Q: The target is the thiamine biosynthesis protein ThiS from Pseudomonadota: MRLEVNGTPQELRATTLSDLIDELGYEAACVATALNGHFVPLGLRGATPLSEGAKVEVLAPMQGG

The starting nanobody is: QVQLQESGGGLVQPGGSLRLSCAASGLVSSILYMGWFRQAPGKEREFVAMIRWSGGRTDYADSVKGRFTISRDNGKNTVYLQMDSLKPEDTAVYYCAAYVSIRGPGGVEYTESSWGQGTQVTVSS

Computed backbone of the complex, before any changes:
Amino acid sequence: MRLEVNGTPQELRATTLSDLIDELGYEAACVATALNGHFVPLGLRGATPLSEGAKVEVLAPMQGG
Amino acid sequence: QVQLQESGGGLVQPGGSLRLSCAASGLVSSILYMGWFRQAPGKEREFVAMIRWSGGRTDYADSVKGRFTISRDNGKNTVYLQMDSLKPEDTAVYYCAAYVSIRGPGGVEYTESSWGQGTQVTVSS
Repeated sequence: MRLEVNGTPQELRATTLSDLIDELGYEAACVATALNGHFVPLGLRGATPLSEGAKVEVLAPMQGG
Repeated sequence: QVQLQESGGGLVQPGGSLRLSCAASGLVSSILYMGWFRQAPGKEREFVAMIRWSGGRTDYADSVKGRFTISRDNGKNTVYLQMDSLKPEDTAVYYCAAYVSIRGPGGVEYTESSWGQGTQVTVSS
């Protein structure tokens, strides 16, 4: 499935937002997530399907460049 | 670039309240989200609260829902974290974060984070 993560196109196997967070290696409690500009709380990620071309923001503790 | 300055941390007794502030400066028109993370000694930095700059939608960690409120001043580039009913488990360094849109090589837009220096919140009798 082709998605945008933080503006970067990626080919990923995940079909739900929860699976996406796991595939990308994030700890679930350490991030906030939004799908197409709408926040998805941690408890709803497993029931949130992803579509081809979806825009996902993963708001995580990261060091800047 | 966006610069962030936290304030409002301190020592408070259980059941007390604090209000954190985070002022953003610099290229503030690029901000998509602002919010708070916290880090207790020996633990990973965890999500606390986030506000979407456009529209003001919010999200909270389950551990703080109903006790913490994130808000912003529409006339200023400042977010607030109102922390009520504080517990010893809320003791941590609280970091302000901003997630900004950056235009990279080839005109590709991506999201990058900026961070404050942190402010200590201690909840103890």

Where do they meet?

A: All structures and outcomes here are predicted, not measured. Numbering runs sequentially along each chain, and residues are the binder's unless marked as the target's. Tyr33 and Met50 cover target Phe39 and Leu59, near the acidic target Glu57, while framework residues surround target Pro61.

Q: What do Leu32→Lys, Arg57→Ala and Pro105→Gly do?

A: Arg57 grazes target Phe39; the others have no lasting contact. Computed binding goes up, making this the baseline, the design that further replacements build on. Lys32 forms a salt bridge with target Glu57, whose hydrogen bond passes from Thr111 to Tyr33, and Ala57 rests on target Phe39. The charge pairing plausibly helps, though it isn't isolated.

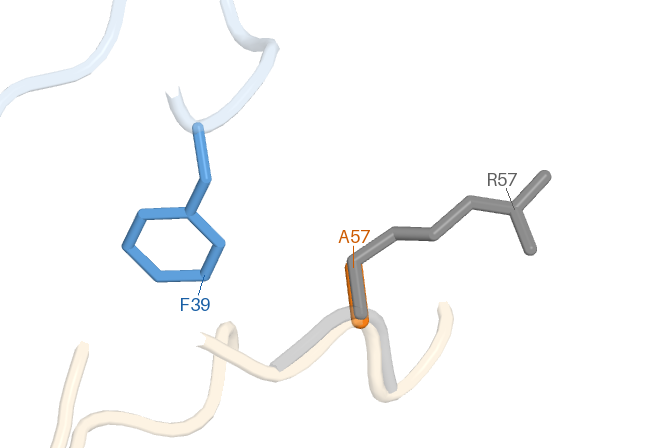
Arg57→Ala beside target Phe39, with the old side chain gray, the new orange and the target blue. These views use one predicted model apiece and draw its polar contacts as dashes; the description keeps to bonds found in a majority of the models.

Q: And Tyr33→Trp with Tyr99→Leu?

A: Tyr33 touches target Phe39, Glu57 and Leu59; Tyr99 contacts target Leu59 and hydrogen-bonds to the target Ala60 backbone. Computed binding goes down. Trp33 reaches target Ala34 but leaves Leu59. Leu99 packs against target Glu57 and Leu59 but lacks a hydroxyl for the backbone bond, a possible cost.

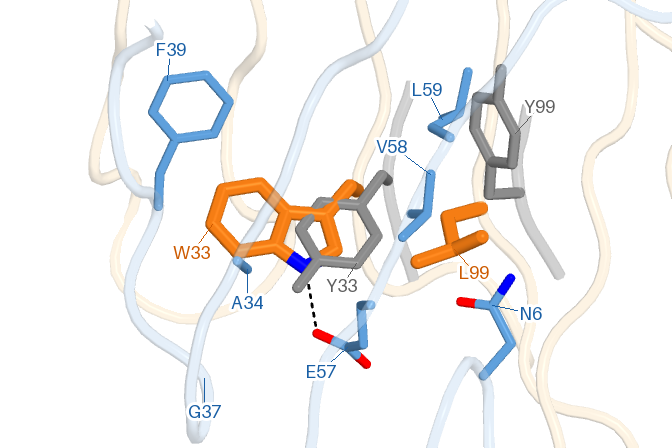
Tyr33→Trp and Tyr99→Leu near target Phe39, Glu57 and Leu59.

Q: Suppose Tyr33→Trp comes with Thr111→Ser?

A: Tyr33 sits as before, and Thr111 skims target Asn6 and Glu57. By the model, this design is far less likely to bind. Trp33 adds target Ala32 and Ser111 bonds to target Asn6 through the backbone, but Tyr99 loses its bond to target Ala60. Perhaps the two large rings compete.

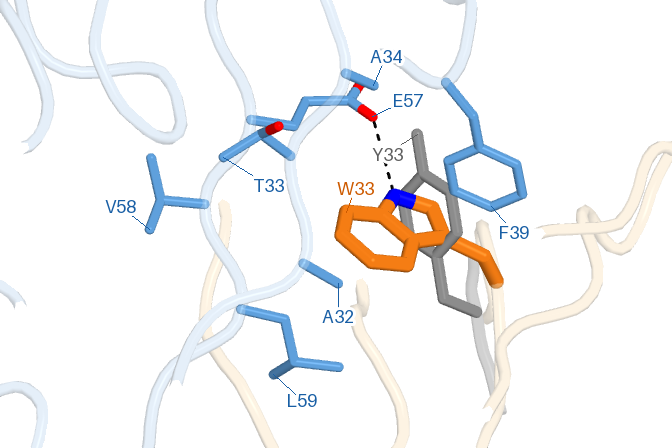
Tyr33→Trp among target Ala32, Phe39, Glu57 and Leu59.

Q: What about Tyr33→Trp, Tyr110→Lys and Thr111→Ser?

A: The added position, Tyr110, only brushes target Asn6. Computed binding falls far below the baseline. Lys110 stays peripheral and Tyr99 again loses its bond to target Ala60, suggesting the same difficulty.

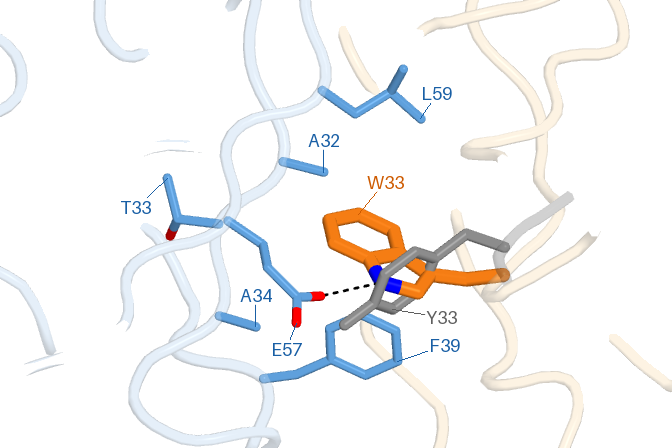
Tyr33→Trp with target Ala34, Phe39 and Glu57.

Q: How do Tyr33→Phe, Thr111→Leu and Ser113→Thr fare?

A: Tyr33 hydrogen-bonds to target Glu57, Thr111 grazes it, and Ser113 has no steady partner. Computed binding goes down sharply, and the model cannot place the binder reliably. Losing the tyrosine hydroxyl may contribute.

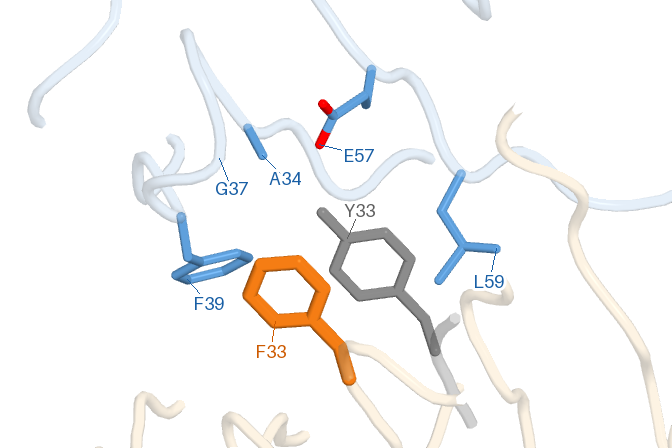
Tyr33→Phe near target Phe39, Glu57 and Leu59.

Q: And Arg52→Lys alone?

A: Arg52, in CDR2, lies against target Phe39. Computed binding is essentially unchanged, so the baseline stays. Lys52 keeps that contact and hydrogen-bonds to the target Gly37 backbone; either long, positive side chain seems acceptable.

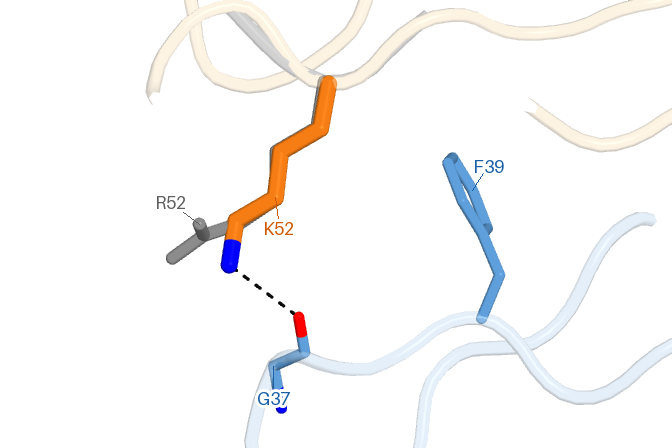
Arg52→Lys beside target Gly37 and Phe39.

Q: What follows from Lys32→Ala and Tyr99→Lys?

A: Lys32 pairs with target Glu57, and Tyr99 engages target Leu59 and Ala60. The model finds binding much less likely and gives no dependable pose. Removing a salt bridge while putting charge beside a leucine could explain it.

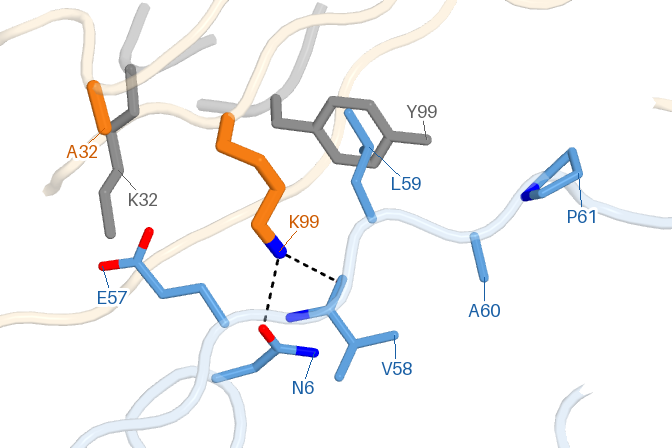
Lys32→Ala and Tyr99→Lys near target Glu57, Leu59 and Ala60.

Q: What about Arg52→Ser, Thr58→Trp and Thr111→Pro?

A: Arg52 rests on target Phe39, which Thr58 grazes; Thr111 skims target Asn6 and Glu57. Computed binding drops steeply, leaving the placement uncertain. Serine offers less packing and proline may distort CDR3, but the effects are inseparable.

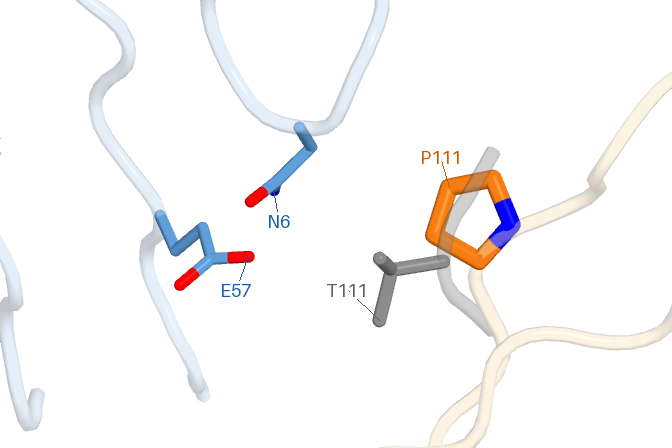
Thr111→Pro beside target Asn6 and Glu57.

Q: And Ile51→Pro, Thr58→Asn and Glu109→Gly?

A: The first two lightly touch target Phe39, and Glu109 brushes target Gly7. Binding is far less likely by the model, with no trustworthy pose. Proline might disrupt the backbone beside Met50.

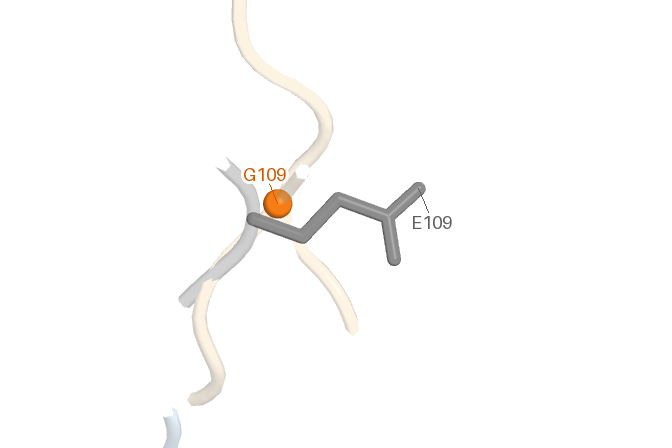
Glu109→Gly, with no target residue close enough to draw.

Q: What does a step with Tyr33→Trp, Ile51→Leu and Tyr99→Leu give?

A: Both tyrosines contact target Leu59, while Ile51 hardly reaches target Phe39. Computed binding goes up, and all three enter the baseline. Trp33 spreads across target Ala32, Thr33, Ala34, Phe39, Glu57 and Leu59, with Leu99 against the last two. Only Leu51 distinguishes this from the second step. It gains no contact itself, so it probably helps seat the tryptophan indirectly.

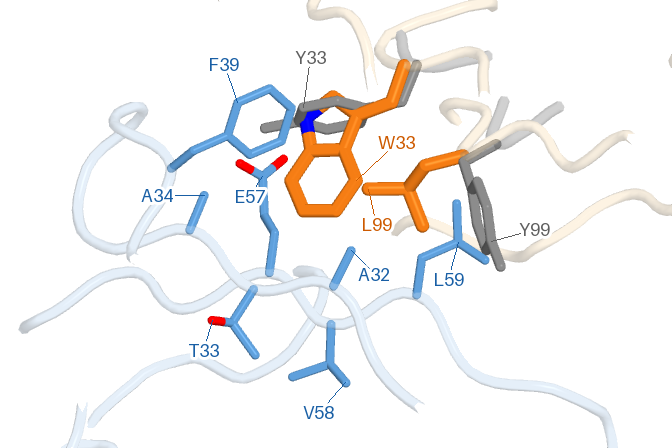
Tyr33→Trp and Tyr99→Leu against target Ala32, Phe39, Glu57 and Leu59.

Q: And Tyr110→Ser?

A: Tyr110 skims target Asn6, Gly7 and Thr8. Computed binding holds level, and the baseline keeps tyrosine. Ser110 also makes only glancing contact, so the ring apparently adds little here.

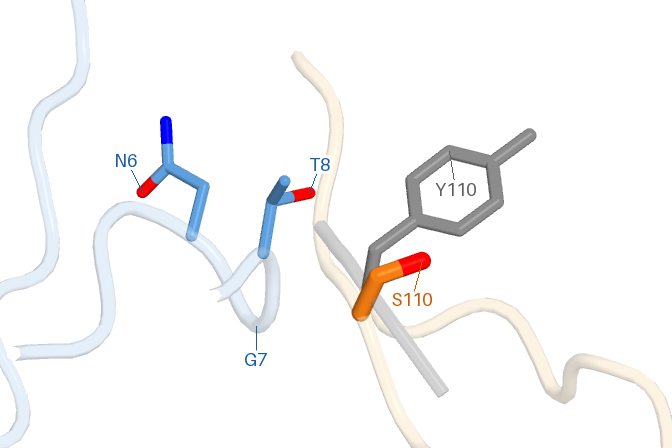
Tyr110→Ser near target Asn6, Gly7 and Thr8.

Q: How about Val108→Gly?

A: Val108, in CDR3, just reaches target Gly7. This design is more likely to bind, by the model, and becomes the baseline. Gly108 has no steady contact, and Glu44 leaves target Cys30. The contacts don't explain the gain; glycine may relax the loop.

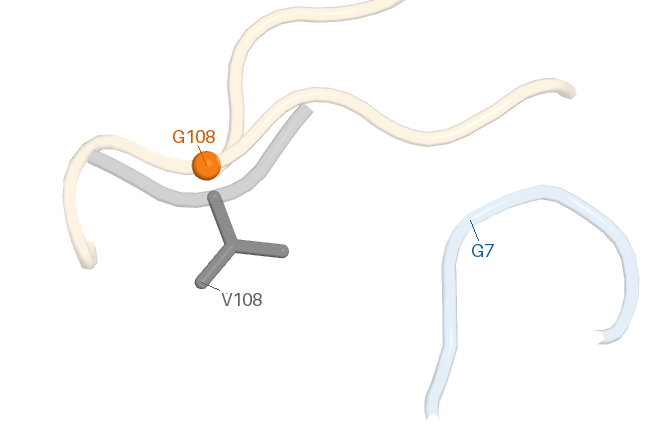
Val108→Gly beside target Gly7.

Q: What do Leu51→Gly, Asp59→Ala and Tyr110→His do?

A: Leu51 grazes target Phe39, Asp59 packs against target Phe39 and Pro41, and Tyr110 now rests on target Gly7. Computed binding goes down greatly. Ala59 loses target Pro41, His110 makes only faint contact, and Trp33 packs less widely. Glycine may remove support for that ring.

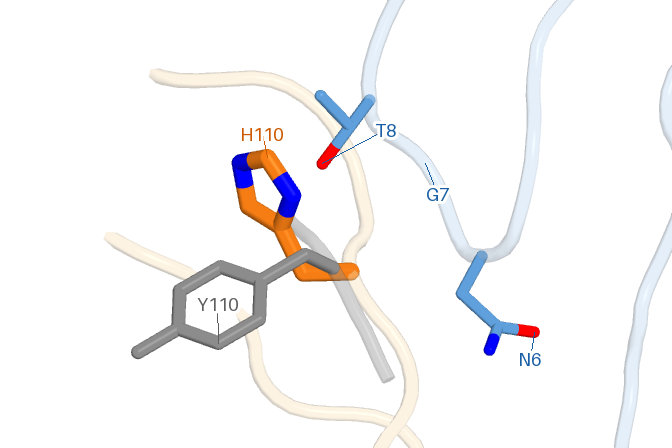
Tyr110→His near target Asn6, Gly7 and Thr8.

Q: And Lys32→Arg with Ala98→Ile?

A: Lys32 pairs with target Glu57, and Ala98 brushes target Leu59. The model rates binding much less likely. Arg32 keeps the salt bridge and Ile98 makes a backbone bond to target Met62, but the binder shifts. Trp33 loses target Ala32 and Thr33, and Phe37 loses target Pro61, possibly through added bulk.

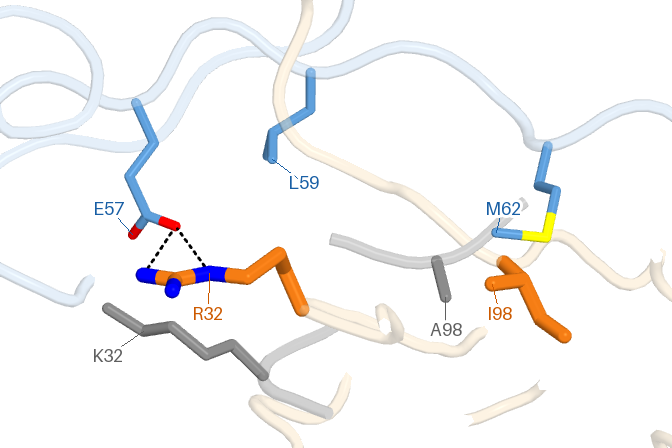
Lys32→Arg and Ala98→Ile near target Glu57, Leu59 and Met62.

Q: What happens with Leu51→Ile alone?

A: Leu51 only skims target Phe39. Computed binding falls sharply. Ile51 touches just as lightly, and Trp33 even gains a hydrogen bond to target Glu57, so the contacts don't explain it. Isoleucine branches nearer the backbone, which may fit poorly in a binder carrying Trp33 and Leu99.

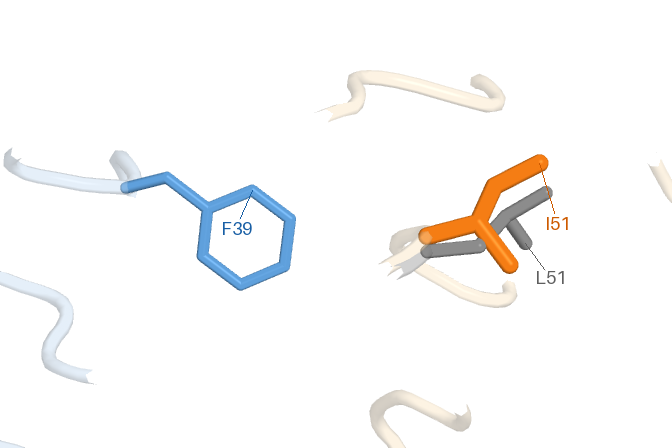
Leu51→Ile beside target Phe39.

Q: And Arg52→Lys with Thr111→Ser?

A: Arg52 lies on target Phe39, and Thr111 now hydrogen-bonds to target Asn6. Computed binding goes up, and both join the baseline. Lys52 adds a bond to the target Gly37 backbone, while Ser111 keeps the backbone bond to target Asn6 and packs against it. Both appear in earlier steps without a gain, so the benefit probably depends on their surroundings.

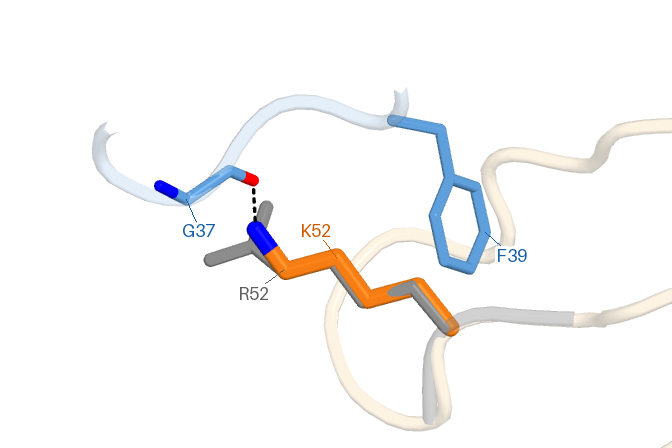
Arg52→Lys with target Gly37 and Phe39.

Q: What about Thr58→Ile, Tyr110→Glu and Ser113→Arg?

A: Thr58 grazes target Phe39, Tyr110 rests on target Gly7, and Ser113 now lies against target Leu59. Computed binding goes down steeply, so the baseline stays. The model finds no reliable placement, leaving the new contacts unknown. A large, charged arginine may suit the hydrophobic target Leu59 poorly, though any of the three replacements could be responsible.

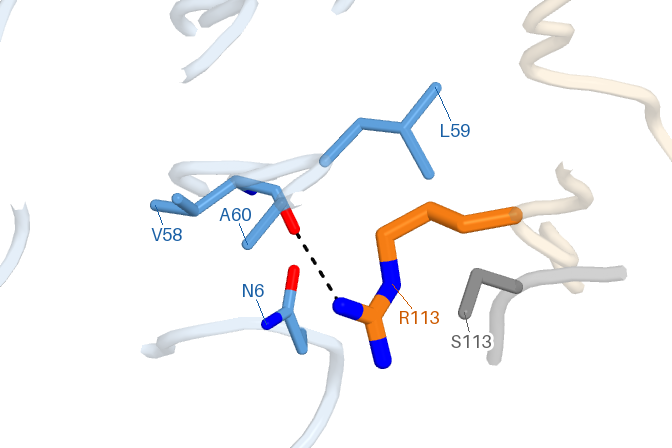
Ser113→Arg near target Asn6, Val58, Leu59 and Ala60.

Q: Which design is best overall?

A: The baseline reached with Arg52→Lys and Thr111→Ser, which has a confidently predicted interface and computed binding far above the start: QVQLQESGGGLVQPGGSLRLSCAASGLVSSIKWMGWFRQAPGKEREFVAMLKWSGGATDYADSVKGRFTISRDNGKNTVYLQMDSLKPEDTAVYYCAALVSIRGGGGGEYSESSWGQGTQVTVSS

It carries Lys32, Trp33, Leu51, Lys52, Ala57, Leu99, Gly105, Gly108 and Ser111.

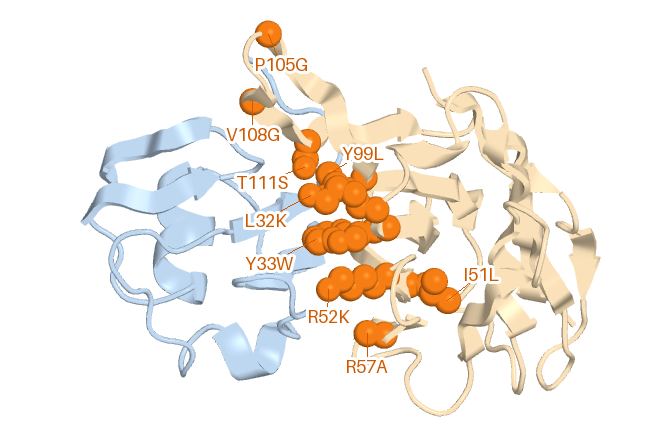
The final complex, with the target pale blue, the binder pale orange and changed side chains as orange spheres.

Q: What does this target want from a binder?

A: The predictions favor broad hydrophobic cover of target Ala32, Phe39 and Leu59, shared among Trp33, Met50 and Leu99, provided position 51 is leucine. Framework Phe37, Arg45 and Trp115 enclose target Pro61, and Phe47 covers target Val31. Around this core, they favor a positive Lys32 facing target Glu57, a long Lys52 reaching target Gly37, Asp59 against target Pro41, a small Ser111 bonding to target Asn6, and glycine at 108.

They disfavor Trp33 without Leu51, and combinations that put proline at 51 or 111, charge at 99 or 113, or bulk at 58 or 98, although those replacements are never seen alone.